Fitting a nanobody to a Hymenobacter core-binding domain

The surface this nanobody covers is formed by two stretches of its target, a core-binding (CB) domain-containing protein from Hymenobacter. One is a helix near the start of the chain, and the other is the end of a later helix with the loop that follows it.

Target sequence: MLHTAAFTTWMLNQGYPPKTPRAYLRDIERAVARTGVALEPISVANTNQLLHRIDNESLARTRKQISNDKSAVNCYHEFRTGLALPGYKRRGAQLAAAV

Starting nanobody: QVQLVESGGGLVQAGDSLRLSCAASGRTFSINAMAWFRQAPGKEREFVAAINWYIDDTYYADSVRGRFTISKDNAKNTVNLRMNSLKSEDTAIYYCAAATRAITAERLGPSYFDYWGQGTQVTVSS

Predicted complex (target, then binder):
Amino acid sequence: MLHTAAFTTWMLNQGYPPKTPRAYLRDIERAVARTGVALEPISVANTNQLLHRIDNESLARTRKQISNDKSAVNCYHEFRTGLALPGYKRRGAQLAAAV
Amino acid sequence: QVQLVESGGGLVQAGDSLRLSCAASGRTFSINAMAWFRQAPGKEREFVAAINWYIDDTYYADSVRGRFTISKDNAKNTVNLRMNSLKSEDTAIYYCAAATRAITAERLGPSYFDYWGQGTQVTVSS
């Protein structure tokens, strides 16, 4: 089960826009339901498995939809582990880096 | 950006209990984990216990597991270490540390912690 309240609070404290946590959680929950791949318990293996299944949806989903799902999943992984997976770059968290 | 102040150290007898507290101030929204380290004379600083801030995952050094308990109060920006069944080898300066990223069982070394307190002395006499 996702840590939805903790993830939301963490994202807001990282400077993500107010509506982004709900959007990311929706994207993750839908991706888990569609693929049958659980993200919790968190691990590099579980996260990569889910990301791989999302990538393989190209026949049913646009590149933009796939990119949005992957950003949400990677963001949740960073929240849980403190590390960004290779190639992941945050979107939308511009204000948290201010002095 | 974050200041950490330890309290609760002192002189106790073997078998006693002691409770340390660490209060964080400043940009505390950036804290993702807090920990206790200790350093005995002539030894390197060693990990004691840690807790993630948003998720209640805890980690303990083998030498303290079952005797020490880390806990947090997010509303007060504090972390506590309850030390039971103290032994002379627990004598050390205890340091509070904070990290701006979540920690895992494999990332508990001092290099993963961004902010440090000045320490509080704990002395356990036999």

Every structure and outcome described here is computed rather than measured. Residues are numbered sequentially along each chain, with no antibody numbering scheme.

Initially, the nanobody's CDR1 and CDR2 loops meet target T9, W10 and N13 on the early helix. CDR2 also reaches target H3, F79 and R80, while CDR3 lies along target T81, G82 and L83. Each round makes substitutions in the current lead, the best-scoring nanobody so far.

Round 1. Problem: In CDR3, R101 rests against target G82, and A102 against target T81. What do R101->L and A102->G do together? Solution: The variant scores far below the starting design, with no reliable predicted pose. Losing either the arginine or the alanine's methyl group could be responsible.

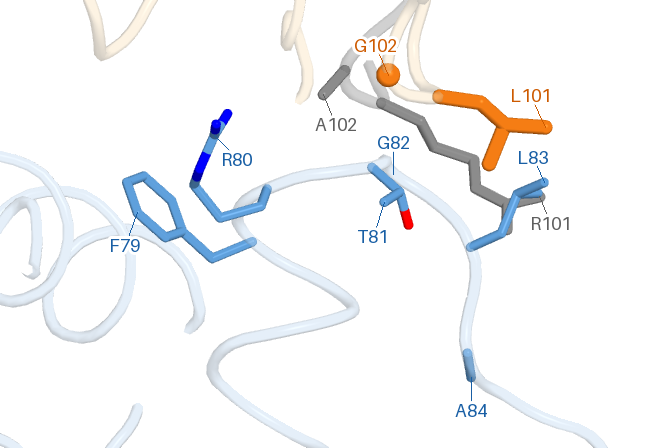
R101->L and A102->G beside target F79 to A84, with old side chains gray, new ones orange and target residues blue. Each close-up shows one of several predicted models, with close polar atoms joined by dashes; some don't hold up in repeat predictions, and the text doesn't count them.

Round 2. Problem: How does R101->K alone fare at the contact with target G82? Solution: Predicted binding is essentially unchanged, and the starting design stays. Lysine, also long and positively charged, still meets target G82. Nanobody R107 loses its hydrogen bond to the backbone of target T81 without evident cost.

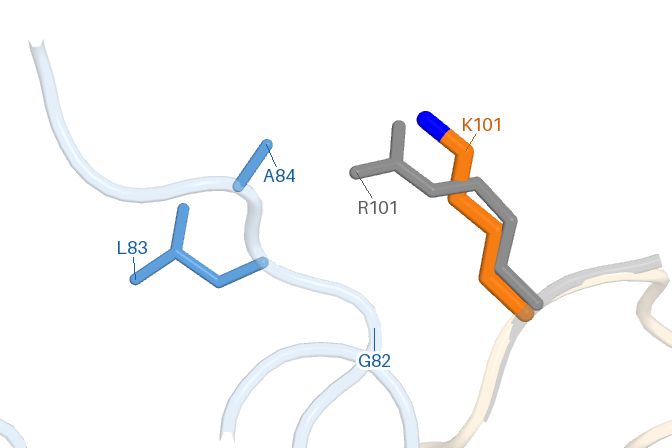
R101->K beside target G82, L83 and A84.

Round 3. Problem: I55 in CDR2 sits against target H3 and F79. What follows from I55->V? Solution: The variant outperforms the starting design in silico and becomes the current lead. Valine keeps both contacts with one carbon fewer, so a smaller hydrophobic group may fit more comfortably against these rings.

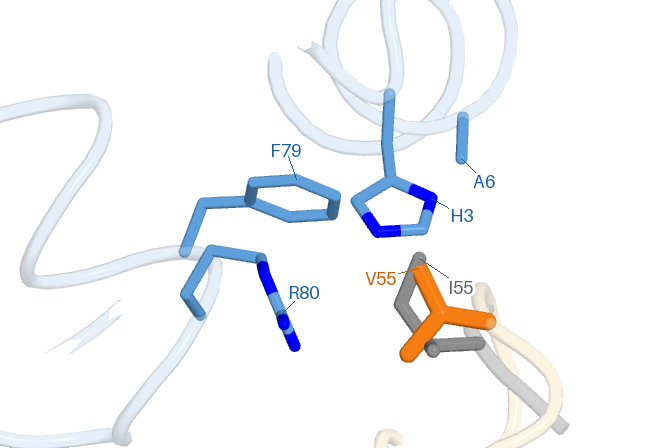
I55->V among target H3, A6, F79 and R80.

Round 4. Problem: R27 in CDR1 grazes target A98, and nanobody A102 contacts target T81. What happens with R27->M and A102->Y? Solution: Predicted binding is sharply reduced, and the nanobody's placement becomes uncertain. Tyrosine may be too bulky for the alanine's space, though its effect cannot be separated from the methionine's.

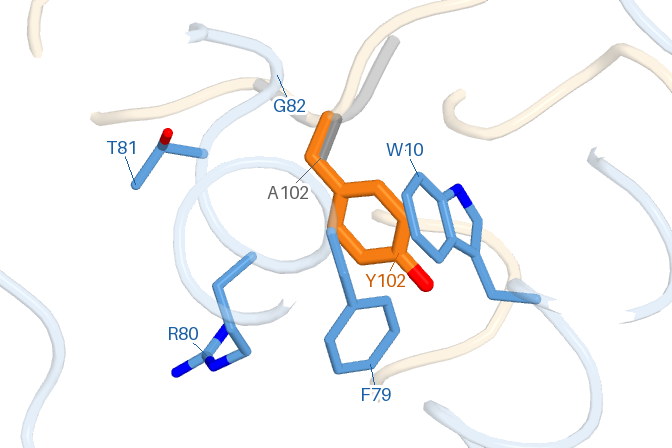
A102->Y, overlaid on the earlier design's pose, near target W10 and F79 to G82.

Round 5. Problem: T100 in CDR3 has no consistent target contact, while A102 meets target T81. How do T100->S and A102->V compare with the current lead? Solution: The pair is far inferior by the score and yields no dependable pose. Valine's branched side chain could crowd the end of the target helix, but the serine may contribute too.

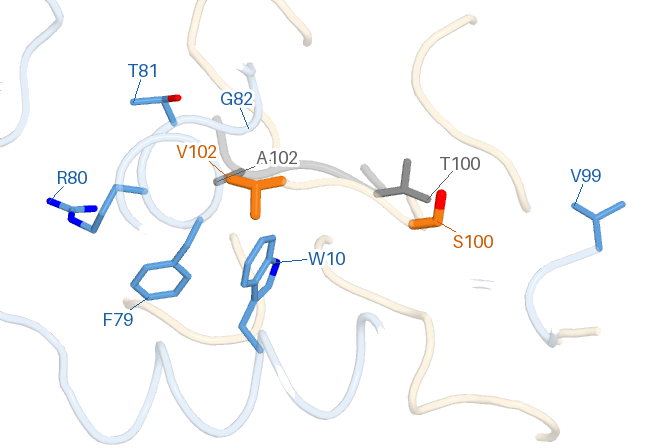
T100->S and A102->V with target W10, F79 to G82 and V99.

Round 6. Problem: D57 in CDR2 forms a salt bridge with target R80, and I103 in CDR3 brushes target R80 and T81. What comes of D57->Y with I103->T? Solution: This variant underperforms heavily in silico, leaving its position on the target unresolved. Tyrosine cannot supply the negative charge for the salt bridge, a plausible cause, although threonine might also unsettle CDR3.

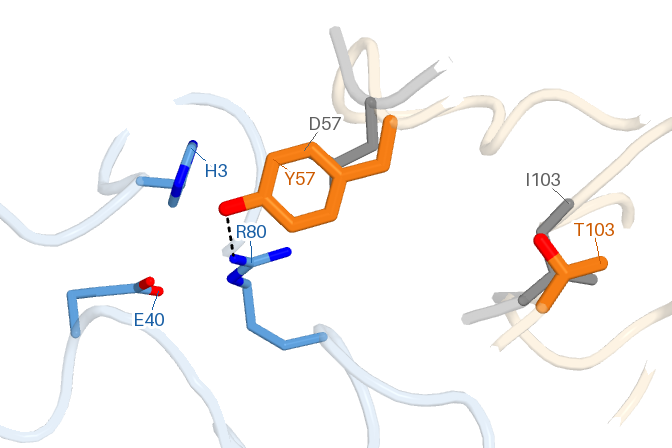
D57->Y and I103->T near target H3, E40 and R80.

Round 7. Problem: In CDR1, F29 only just reaches target N13, and N32 hydrogen bonds to target W10. What is the effect of F29->I and N32->S? Solution: Predicted binding is improved, and both substitutions join the current lead. I29 now nestles against target N13, while S32 merely skims target W10. Closer packing may outweigh the lost hydrogen bond, but neither substitution is tested alone.

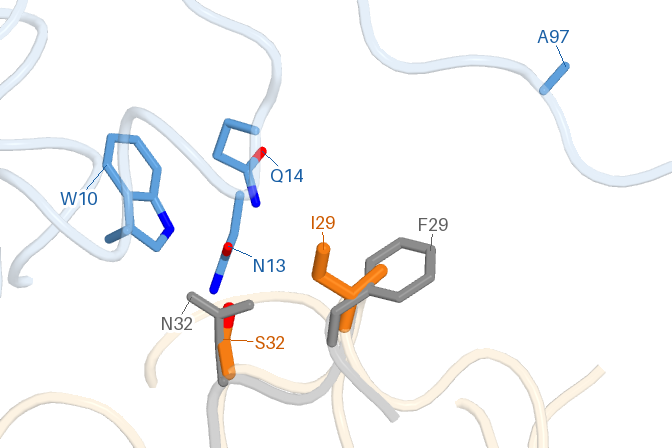
F29->I and N32->S beside target W10, N13, Q14 and A97.

Round 8. Problem: Nanobody A102 still lies against target T81. What does A102->H do by itself? Solution: It scores far below the current lead, and no trustworthy pose emerges. This time the loss belongs to position 102 alone, suggesting that CDR3 approaches the target too closely to accommodate a ring here.

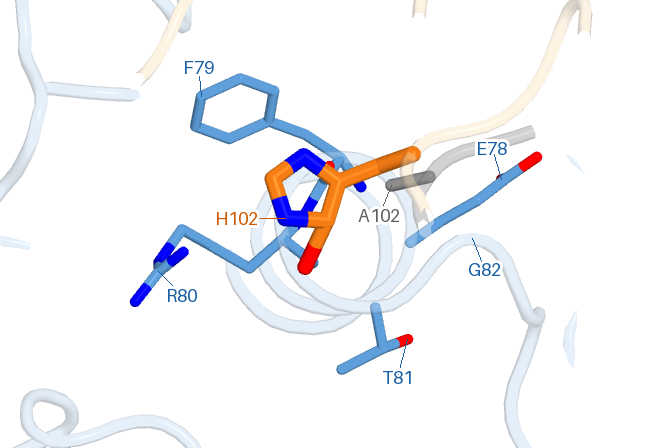
A102->H beside target E78 to G82.

Round 9. Problem: Y115, at the end of CDR3, makes no lasting contact with the target. How does Y115->R fare? Solution: It scores level with the current lead and is not kept. Both R115 and nanobody T100 now touch target V99. That is the last residue of the target chain and may be too mobile to offer much grip.

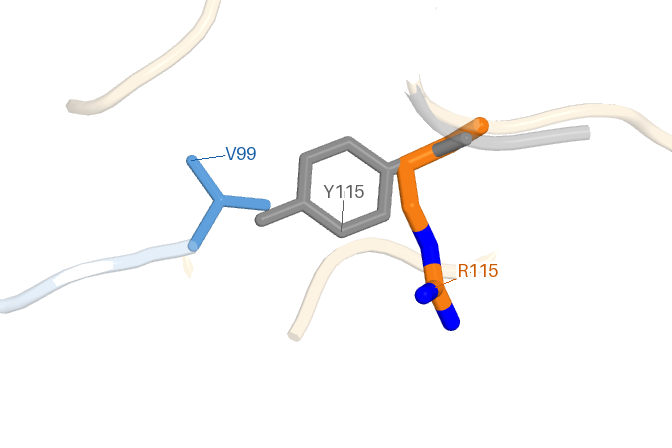
Y115->R near target V99.

Round 10. Problem: Y54 in CDR2 lies against target T9, W10 and F79 and hydrogen bonds to target N13. What follows from Y54->I? Solution: The substitution is predicted to weaken binding greatly, and the nanobody can no longer be placed reliably. Isoleucine is hydrophobic but lacks the broad ring and hydroxyl group that probably let tyrosine engage both target helices at once.

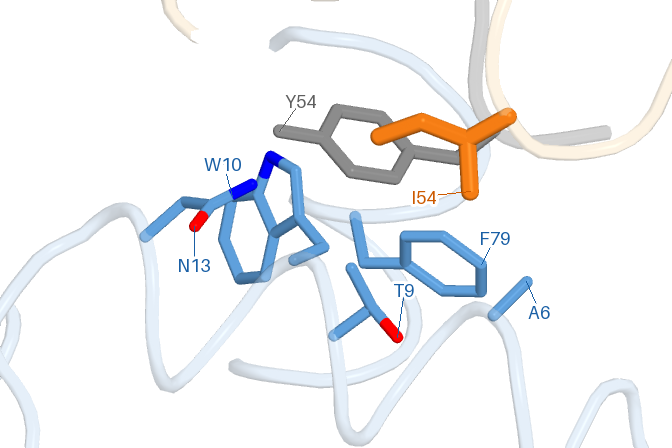
Y54->I among target A6, T9, W10, N13 and F79.

Round 11. Problem: Nanobody S32 lightly touches target W10, and nanobody V55 sits against target H3, F79 and R80. What do S32->W and V55->T do? Solution: Together they are much inferior by the score, with no well-defined pose. Tryptophan could crowd the early helix, or threonine's hydroxyl could be a poor replacement for a packed methyl group.

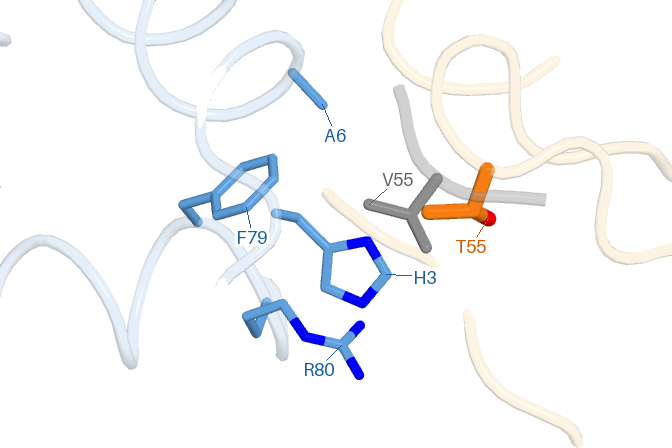
V55->T among target H3, A6, F79 and R80.

Round 12. Problem: A105 in CDR3 has no regular partner on the target. What happens when A105->E adds a negative charge? Solution: Predicted binding is about the same, so the current lead stands. Glutamate finds no partner either, which probably explains the indifference.

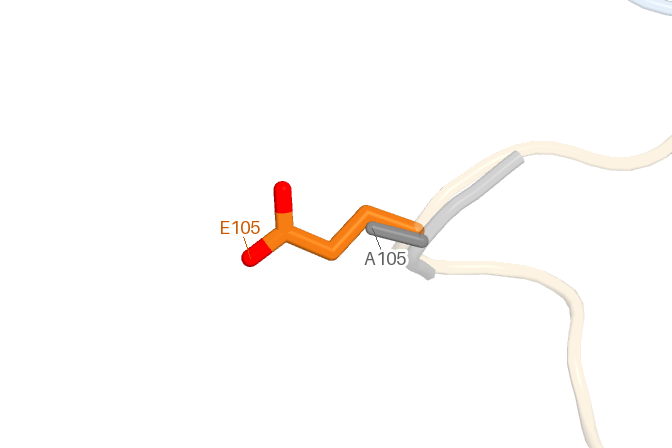
A105->E, with no target residue close enough to draw.

Round 13. Problem: In CDR3, R101 leans on target G82 and hydrogen bonds to its backbone, while S111 has no stable target contact. How do R101->K and S111->G fare? Solution: The variant roughly ties the current lead in silico and is set aside. Lysine keeps the packing without the hydrogen bond, and G111 gains no contact. As in round 2, lysine's long side chain seems sufficient.

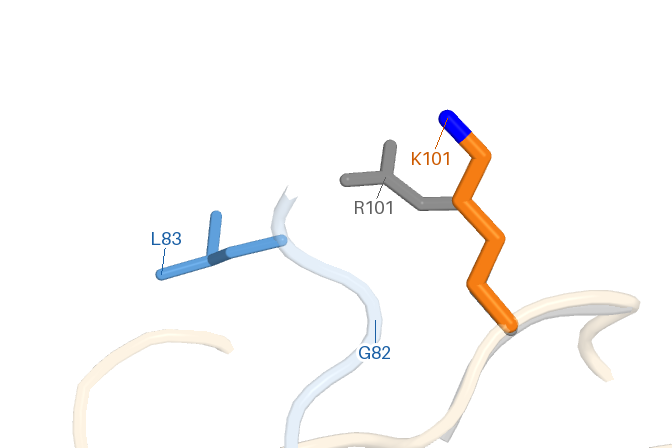
R101->K beside target G82 and L83.

Round 14. Problem: Nanobody Y54 engages target T9, W10, N13 and F79, and its neighbor V55 meets target H3, F79 and R80. What comes of Y54->V with V55->T? Solution: Predicted binding is greatly reduced, and the modelled complex is uncertain. Given round 10, losing the tyrosine is probably enough to explain this, so the threonine's own effect remains unknown.

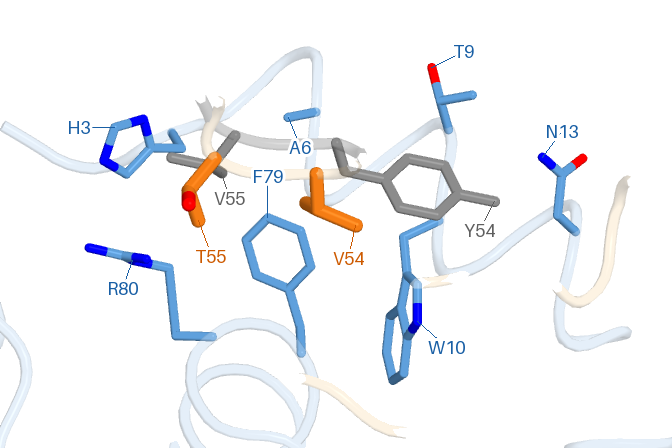
Y54->V and V55->T, overlaid on the earlier design's pose, with target H3, T9, W10, N13, F79 and R80.

Round 15. Problem: Nanobody V55 contacts target H3, F79 and R80, while R107 in CDR3 hydrogen bonds to the backbone of target T81 and rests on target L83. What do V55->I and R107->L do? Solution: The variant scores below the current lead. L107 keeps the contact with target L83 but loses the hydrogen bond. I55 still meets target H3 and R80, yet neither it nor nanobody Y54 now lies against target F79. Isoleucine may nudge CDR2 out of place, consistent with round 3, though the leucine could share the blame.

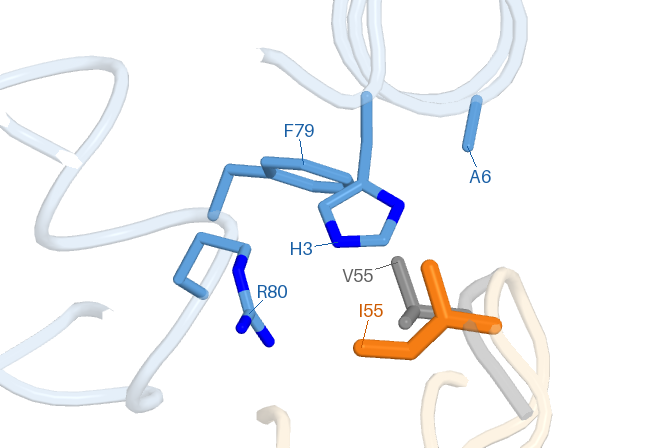
V55->I among target H3, A6, F79 and R80.

Round 16. Problem: D56 in CDR2 has no persistent target contact, and nanobody R107 reaches target T81 and L83. What is the effect of D56->G and R107->S? Solution: The pair is predicted to strengthen binding, and this variant becomes the current lead. Neither new residue holds a contact with the target, so the contacts do not explain the gain. Glycine might ease the CDR2 turn, but the credit cannot be assigned to either substitution.

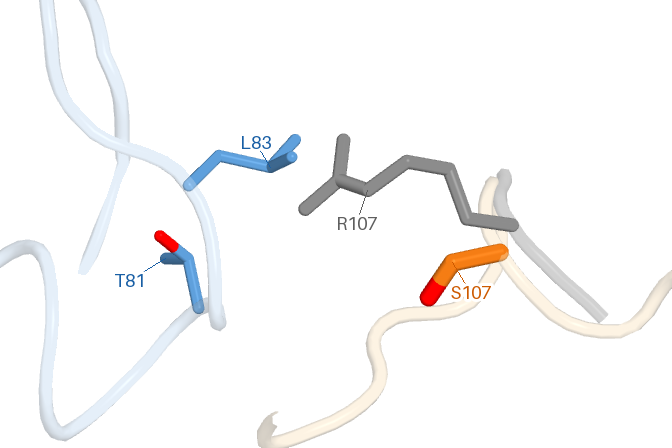
R107->S near target T81 and L83.

Round 17. Problem: In CDR3, A102 sits against target T81, and I103 grazes target R80 and T81. How do A102->G and I103->S fare? Solution: They underperform the current lead by a wide margin in silico, giving no reliable pose. Trimming both side chains may remove packing and leave the loop too flexible.

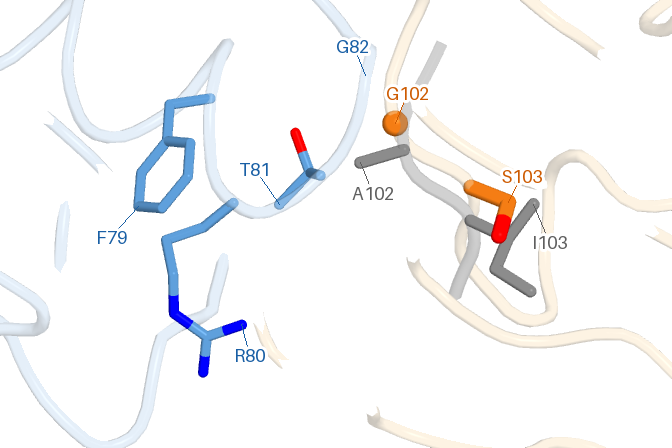
A102->G and I103->S beside target F79 to G82.

The best design is the lead from round 16, which carries F29->I, N32->S, I55->V, D56->G and R107->S. It scores far above the starting nanobody, and its interface is predicted with confidence.

Final nanobody: QVQLVESGGGLVQAGDSLRLSCAASGRTISISAMAWFRQAPGKEREFVAAINWYVGDTYYADSVRGRFTISKDNAKNTVNLRMNSLKSEDTAIYYCAAATRAITAESLGPSYFDYWGQGTQVTVSS

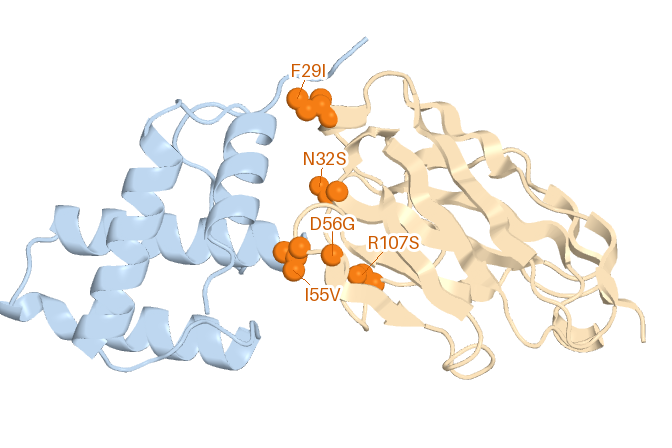
The whole final complex, with the target pale blue, the nanobody pale orange and the side chains that differ from the start as orange spheres.

Against this target, the predictions favor an interface built on CDR2 and CDR3. In CDR2, they favor tyrosine at 54 to span target T9, W10 and F79 and hydrogen bond to target N13, and a compact valine at 55 against target H3 and F79. An acidic residue at 57 probably helps by pairing with target R80. In CDR3, they favor alanine at 102, which joins T104 against target T81, and accept either arginine or lysine at 101 beside target G82. In CDR1, isoleucine at 29 against target N13 is favored in combination with serine at 32.

The clearest things to avoid are an aliphatic replacement for nanobody Y54 and histidine at 102. Glycine, valine or tyrosine at 102, threonine at 55 and tyrosine at 57 also look risky, though each is seen only alongside another substitution. Extra contacts with the target's tail bring no predicted gain, and the hydrogen bonds from nanobody N32 and R107 appear dispensable. What the predictions favor most is a close fit where the two target helices meet.